Substitutions in a nanobody against a biotin/lipoyl attachment domain

The target was a biotin/lipoyl attachment domain-containing protein from Bacillota.

Target sequence: MAGDAVTAPMPGNILKVNVTAGQAVKEGDVLVVLEAMKMENEILAPKACTVKQVLVSKGSTVDTGATLVVLG

Starting nanobody, numbered sequentially along the chain: QVQLVESGGGLVQPGGSLRLSCAASGSFDSIHSMGWYRQAPGEQRESVASMNSRGRANYADSVKGRFTISRDNAKNTVALQMNSLKPEDTAVYYCHAMVWGRGRYDFYWGQGTQVTVSS

All structures described here, and all gains, losses and ties in binding, were computed rather than measured.

Round 1. In silico, the R56T variant's affinity was on par with the starting design, the first baseline. Arg56 in the binder's CDR2 had formed a salt bridge with target Glu42, whereas the shorter, uncharged threonine made no lasting contact. A new contact between binder Tyr105 and target Ile43 may have offset the loss. Arg56 stayed.

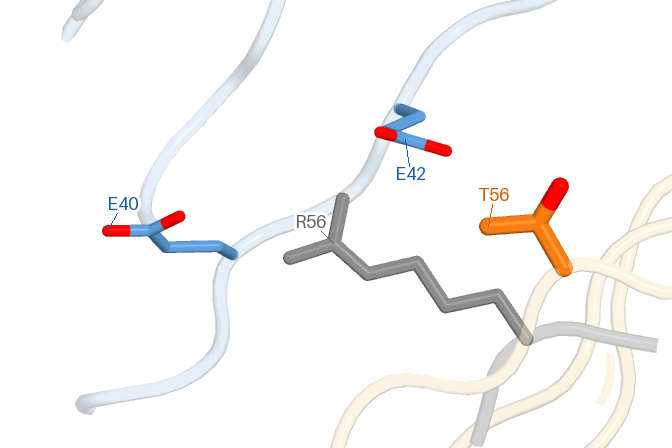
R56T near target Glu40 and Glu42, with the old side chain gray, the new one orange and target residues blue. Here and below, any dashes link polar atoms that lie close in one sampled model; the text follows the consensus of the predictions, so the two can differ.

Round 2. For binding the target, R54I was predicted to be neutral. Isoleucine at this CDR2 position gave up arginine's packing and hydrogen bond with target Gly28 but still lay against target Leu44, suggesting that the Gly28 contacts were dispensable. The baseline was unchanged.

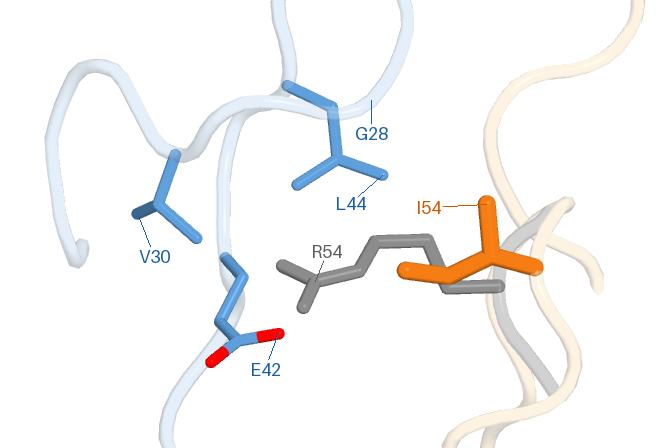
R54I beside target Gly28, Val30, Glu42 and Leu44.

Round 3. Engineered into the baseline, M98Y tightened predicted binding. Met98 in CDR3 had rested on target Pro9 and Ile43. Tyrosine kept both contacts and added a hydrogen bond to the backbone of target Thr7, so its advantage probably lay in pairing a nonpolar ring with a polar tip. This variant became the baseline.

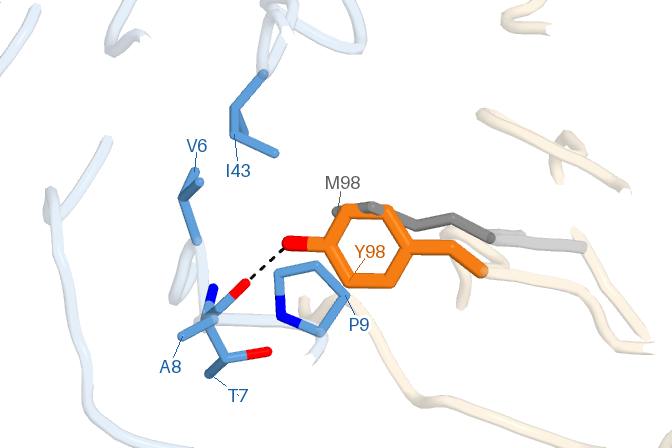
M98Y with target Thr7, Pro9 and Ile43.

Round 4. The computed affinity of S50E+Y98K fell far below the baseline. Ser50 in CDR2 had only grazed target Asn41, while binder Tyr98 had engaged target Thr7, Pro9 and Ile43. The variant could not be placed reliably on the target. Burying either new charge might have been costly, but their effects could not be separated, and both were dropped.

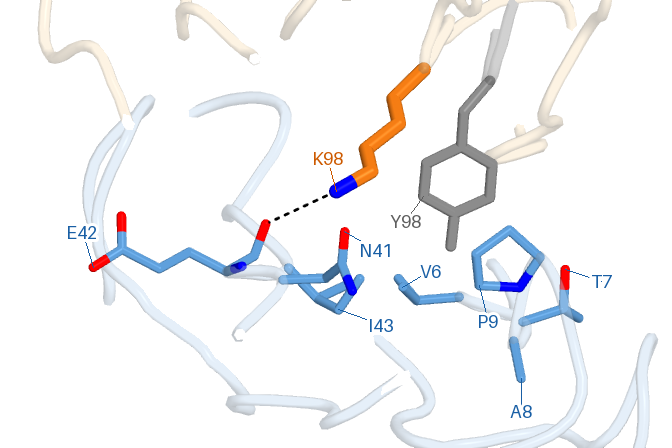
Y98K among target Thr7, Pro9, Asn41 and Ile43.

Round 5. N52K was predicted to be highly detrimental to binding. Asn52 in CDR2 had made only glancing contact with target Glu42 and Leu44, so lost contacts hardly explained the result. No dependable complex emerged, perhaps because the long lysine lacked room. Asn52 was retained.

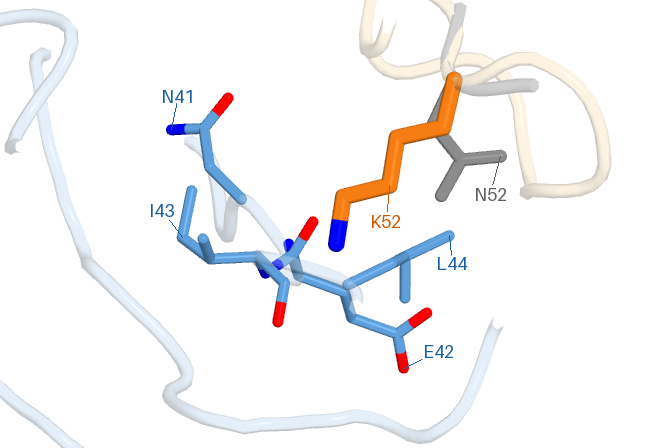
N52K laid onto the earlier design's pose, near target Glu42 and Leu44.

Round 6. Introducing N58R+Y98F loosened modelled binding. Asn58 in CDR2 had touched target Met39 and hydrogen-bonded to the backbone of target Glu40. Arginine brought bulk and charge there, while phenylalanine removed the hydroxyl of binder Tyr98. The binding mode became uncertain, either substitution could have been responsible, and neither was kept.

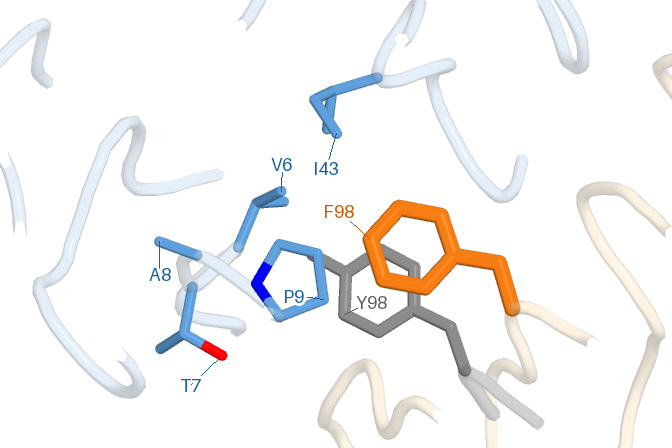
Y98F beside target Thr7, Pro9 and Ile43.

Round 7. Tried again, now alongside Tyr98, R56T lowered computed affinity relative to the baseline. Threonine merely brushed target Glu42, where arginine had supplied packing and a salt bridge. The Ile43 contact gained on the target in round 1 was not gained here, which may explain the different outcome. Arg56 remained.

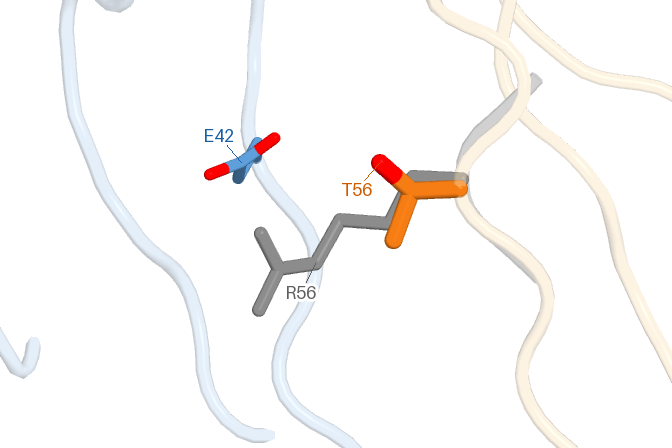
R56T opposite target Glu42.

Round 8. As far as predicted binding went, W100Y+Y105L was severely detrimental. In CDR3, Trp100 had covered target Asp4 and Pro46, and Tyr105 had lain against target Val6 and Pro46 while hydrogen-bonding to the Leu44 backbone. The smaller pair gave no trustworthy pose and was discarded, with each substitution's share unresolved.

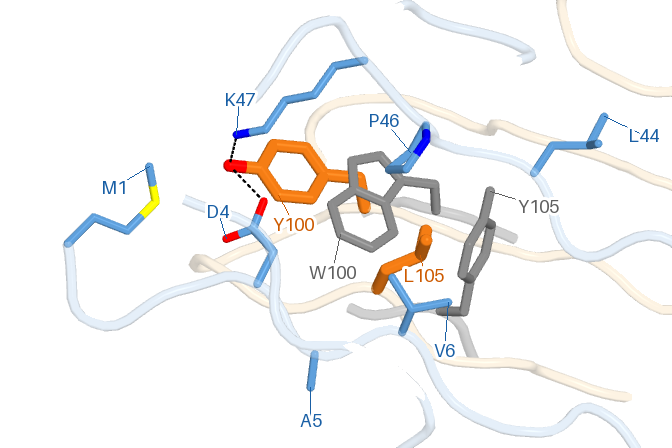
W100Y+Y105L with target Asp4, Val6, Leu44 and Pro46.

Round 9. Placed in the baseline, Y105E greatly weakened predicted binding. No reliable bound structure remained to inspect. Glutamate removed the ring that had met target Val6 and Pro46, and its charge was plausibly unwelcome on that nonpolar patch. It was not carried forward.

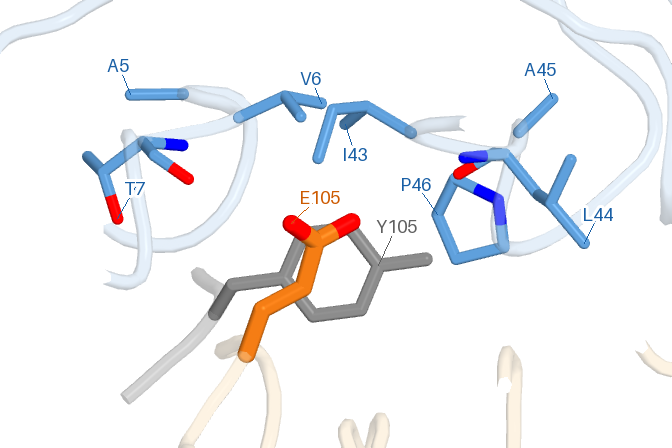
Y105E near target Val6, Leu44 and Pro46.

Round 10. In silico, the affinity of Y98F alone declined relative to the baseline. Phenylalanine preserved the ring but lacked the hydroxyl that had bonded to the backbone of target Thr7, and the pose became uncertain. This supported the inference that the hydrogen bond mattered in round 3. Tyr98 stayed.

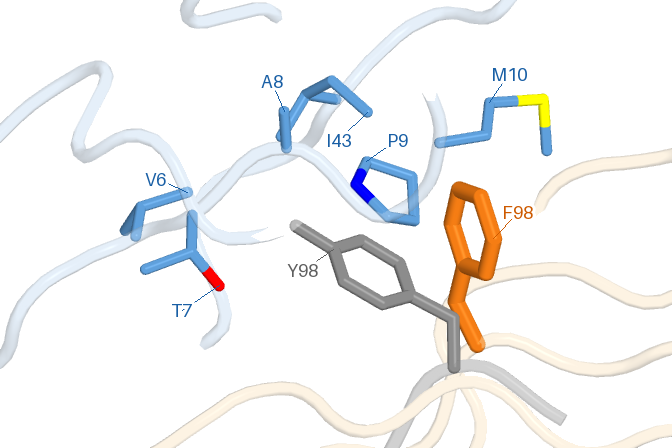
Y98F with target Thr7, Pro9, Met10 and Ile43.

Round 11. Y105T+F107A was predicted to be strongly beneficial for binding. In CDR3, Thr105 surrendered tyrosine's contacts with target Val6, Leu44 and Pro46 but kept the main-chain hydrogen bonds to target Ala5 and Thr7. Its hydroxyl, close to the main chain, bonded to both the backbone and side chain of Thr7. Binder Ala107 still touched target Pro9, as phenylalanine had. Elsewhere, binder Ser47 gained a backbone hydrogen bond with target Met37, and binder His96 bonded to the backbone of target Pro9 and met Met10, although binder Arg56 lost its packing on target Glu42. The smaller side chains may have let the nanobody settle closer. Both entered the baseline.

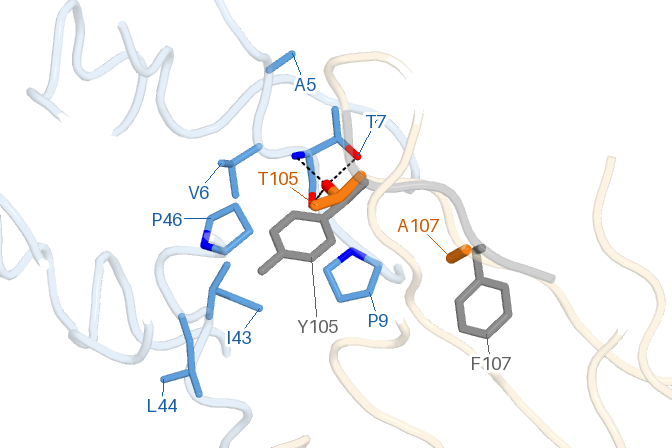
Y105T+F107A with target Ala5, Val6, Thr7 and Pro9.

Round 12. Built into the new baseline, S50A preserved modelled binding. Ser50 in CDR2 had scarcely reached target Met39, and alanine made no persistent contact, so the hydroxyl apparently contributed little. The baseline kept serine.

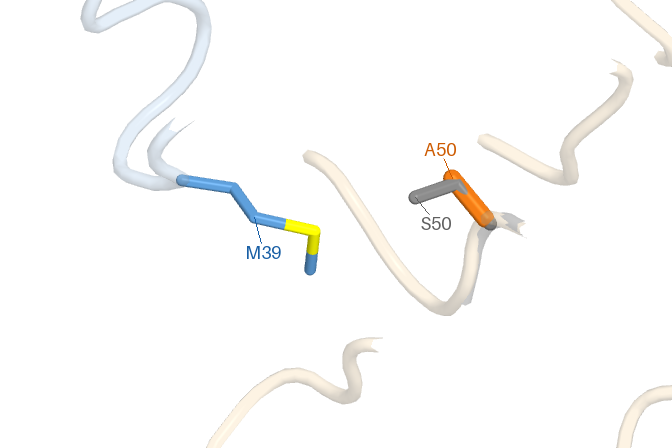
S50A next to target Met39.

Round 13. The computed affinity of R56N+A107V dropped far below the baseline. Binder Asn56 lost the salt bridge to target Glu42, while Val107 still met target Pro9. Binder Asn58 gained a hydrogen bond to target Glu40, but framework contacts disappeared: Tyr37 with target Met10, and Arg45 and Ser47 with target Met37. The branched valine may have pushed that face away, though it was not tested alone. The pair was rejected.

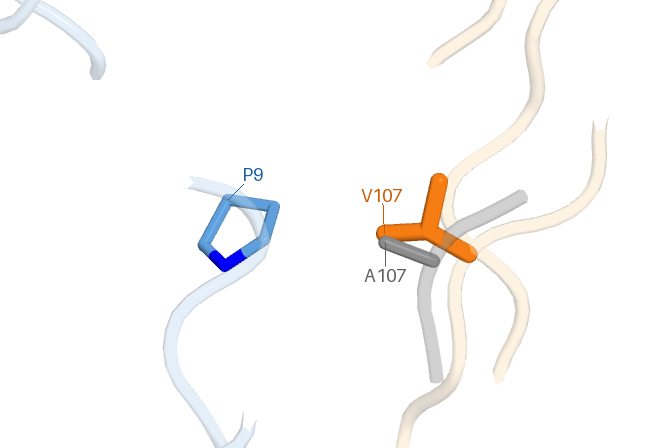
A107V against target Pro9.

Round 14. For predicted binding, R104G was neutral. Arg104 in CDR3 had leaned on target Ala5, which glycine hardly reached, and binder Trp100 exchanged target Asp4 for Val6 and Leu71. The arginine side chain seemed dispensable, or the shift compensated for it. The baseline stood.

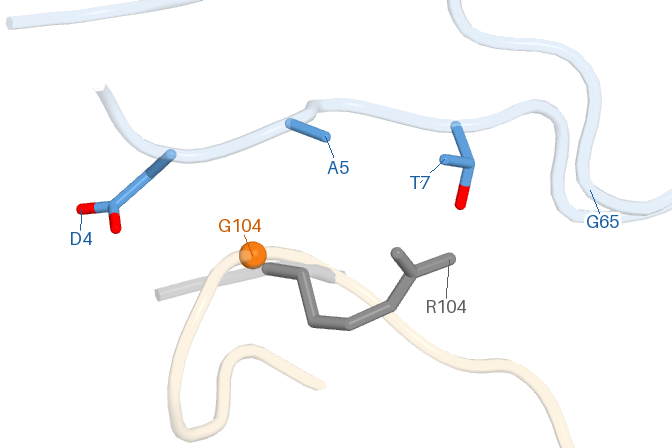
R104G near target Asp4, Ala5, Thr7 and Gly65.

Round 15. Engineered into the baseline, the reversion T105Y sharply loosened predicted binding. Tyrosine recovered its contacts with target Val6, Leu44 and Pro46 but forfeited threonine's side-chain bonds to target Thr7, and binder Asn52 came off target Leu44. This isolated position 105: with Ala107 present, threonine was much preferred, probably for those hydrogen bonds, and it stayed.

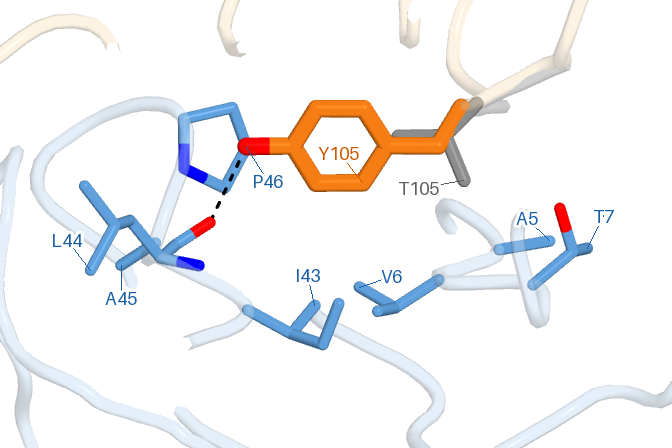
T105Y with target Val6, Thr7, Leu44 and Pro46.

Round 16. In silico, H96Y+G103R had lower affinity than the baseline. In CDR3, Arg103 kept glycine's main-chain bond to target Ala5, but Tyr96 lost histidine's hydrogen bond to target Pro9 and its close fit against Pro9 and Met10. Binder Arg45, Ser47 and Trp109 lost contacts with target Met37, although Arg56 regained packing on target Glu42. The contacts cast suspicion on position 96 without isolating it. Neither substitution was kept.

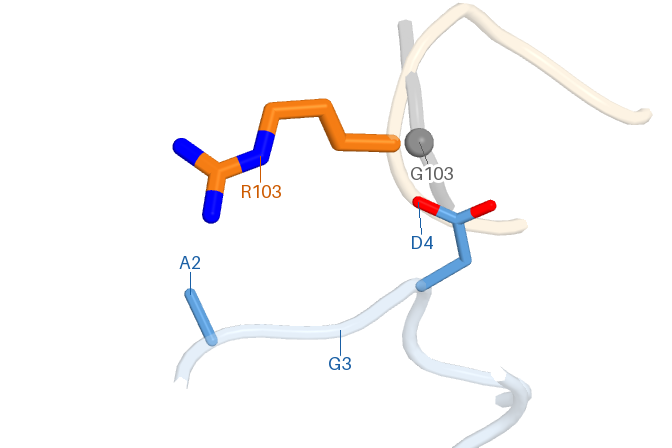
G103R beside target Ala2, Gly3 and Asp4.

Round 17. H32Q was predicted to benefit binding. His32 in CDR1 had rested on target Leu44 and bonded to its backbone, whereas glutamine lay against target Pro46. Binder Trp100 gained contact with target Lys47, and binder Ser47 lost its backbone-to-backbone bond with target Met37. The flexible glutamine may have suited the loop around Pro46, but these trades did not clearly explain the gain. Gln32 joined the baseline.

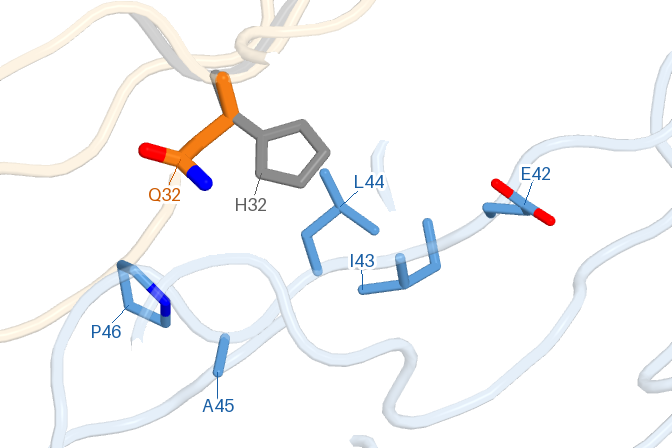
H32Q with target Leu44, Ala45 and Pro46.

Round 18. Introduced alone, H96Y loosened modelled binding. Tyrosine still contacted target Pro9 and Met10 but lacked the hydrogen bond to the Pro9 backbone. Histidine's ring nitrogen was probably well placed to donate to that carbonyl, unlike tyrosine's more distant hydroxyl. His96 was retained.

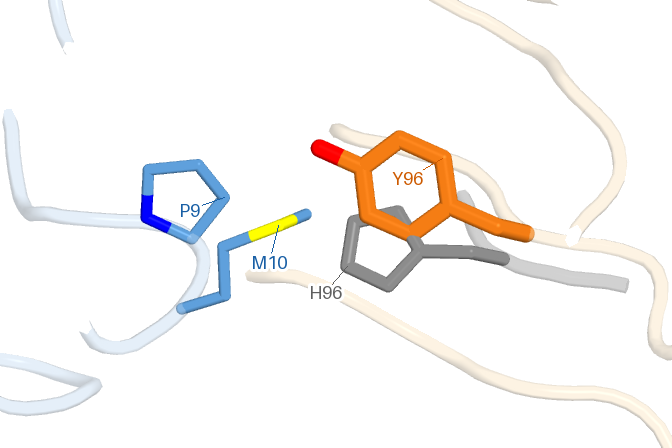
H96Y against target Pro9 and Met10.

Round 19. The R56D variant's computed affinity was level with the baseline. Aspartate replaced the salt bridge with a like charge near target Glu42, but binder Arg54 took over the pairing and traded packing on target Gly28 for a bond to its backbone. Binder Ser47 also regained its main-chain bond with target Met37. These adjustments plausibly offset the repulsion, and the baseline was unchanged.

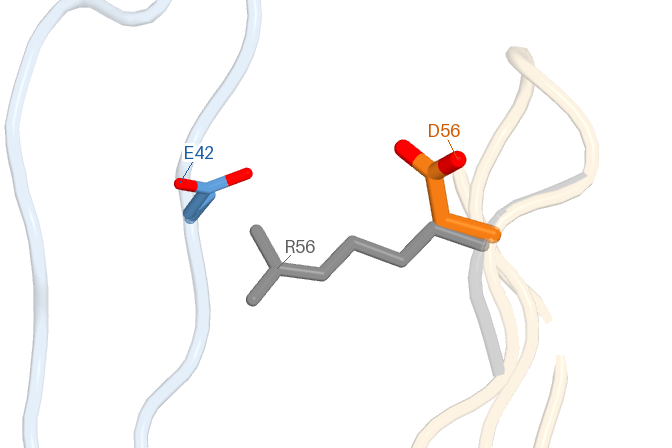
R56D opposite target Glu42.

The best design came from round 17. It carried H32Q+M98Y+Y105T+F107A and was predicted to bind far better than the start, with a confidently modelled interface.

Final sequence: QVQLVESGGGLVQPGGSLRLSCAASGSFDSIQSMGWYRQAPGEQRESVASMNSRGRANYADSVKGRFTISRDNAKNTVALQMNSLKPEDTAVYYCHAYVWGRGRTDAYWGQGTQVTVSS

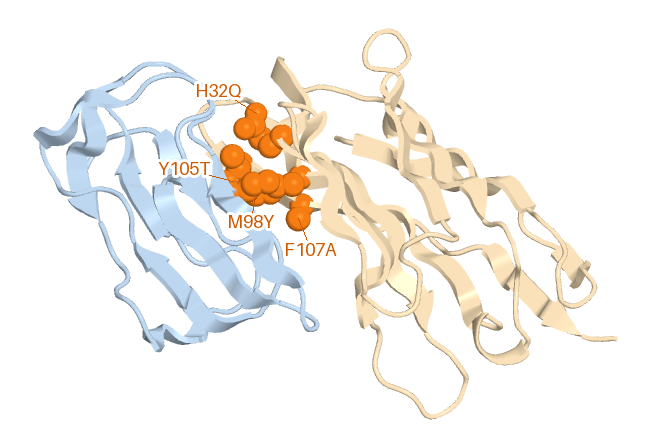
The final complex, with the target pale blue, the binder pale orange and side chains that differ from the start as orange spheres.

Overall, the predictions favored a CDR3 that hydrogen-bonded along the target from Ala5 to Pro9. That meant a small hydroxyl-bearing threonine at binder position 105 and a tyrosine at 98, both engaging target Thr7, and a histidine at 96 for the Pro9 carbonyl. Alanine sufficed at 107, though its own contribution was never isolated. Around this core, they favored binder Gln32 beside target Pro46, in a design where Trp100 covered the same loop and the framework met target Met10, Met37 and Met39. Binder positions 50, 54 and 104 tolerated alanine, isoleucine and glycine respectively, while the value of Arg56 depended on its surroundings.

The predictions disfavored lysine at binder position 52, tyrosine at 96, phenylalanine at 98, glutamate at 105, and a return to tyrosine at 105 alongside Ala107. S50E+Y98K, N58R+Y98F, W100Y+Y105L, R56N+A107V and H96Y+G103R were disfavored as pairs, which did not establish that every member was harmful.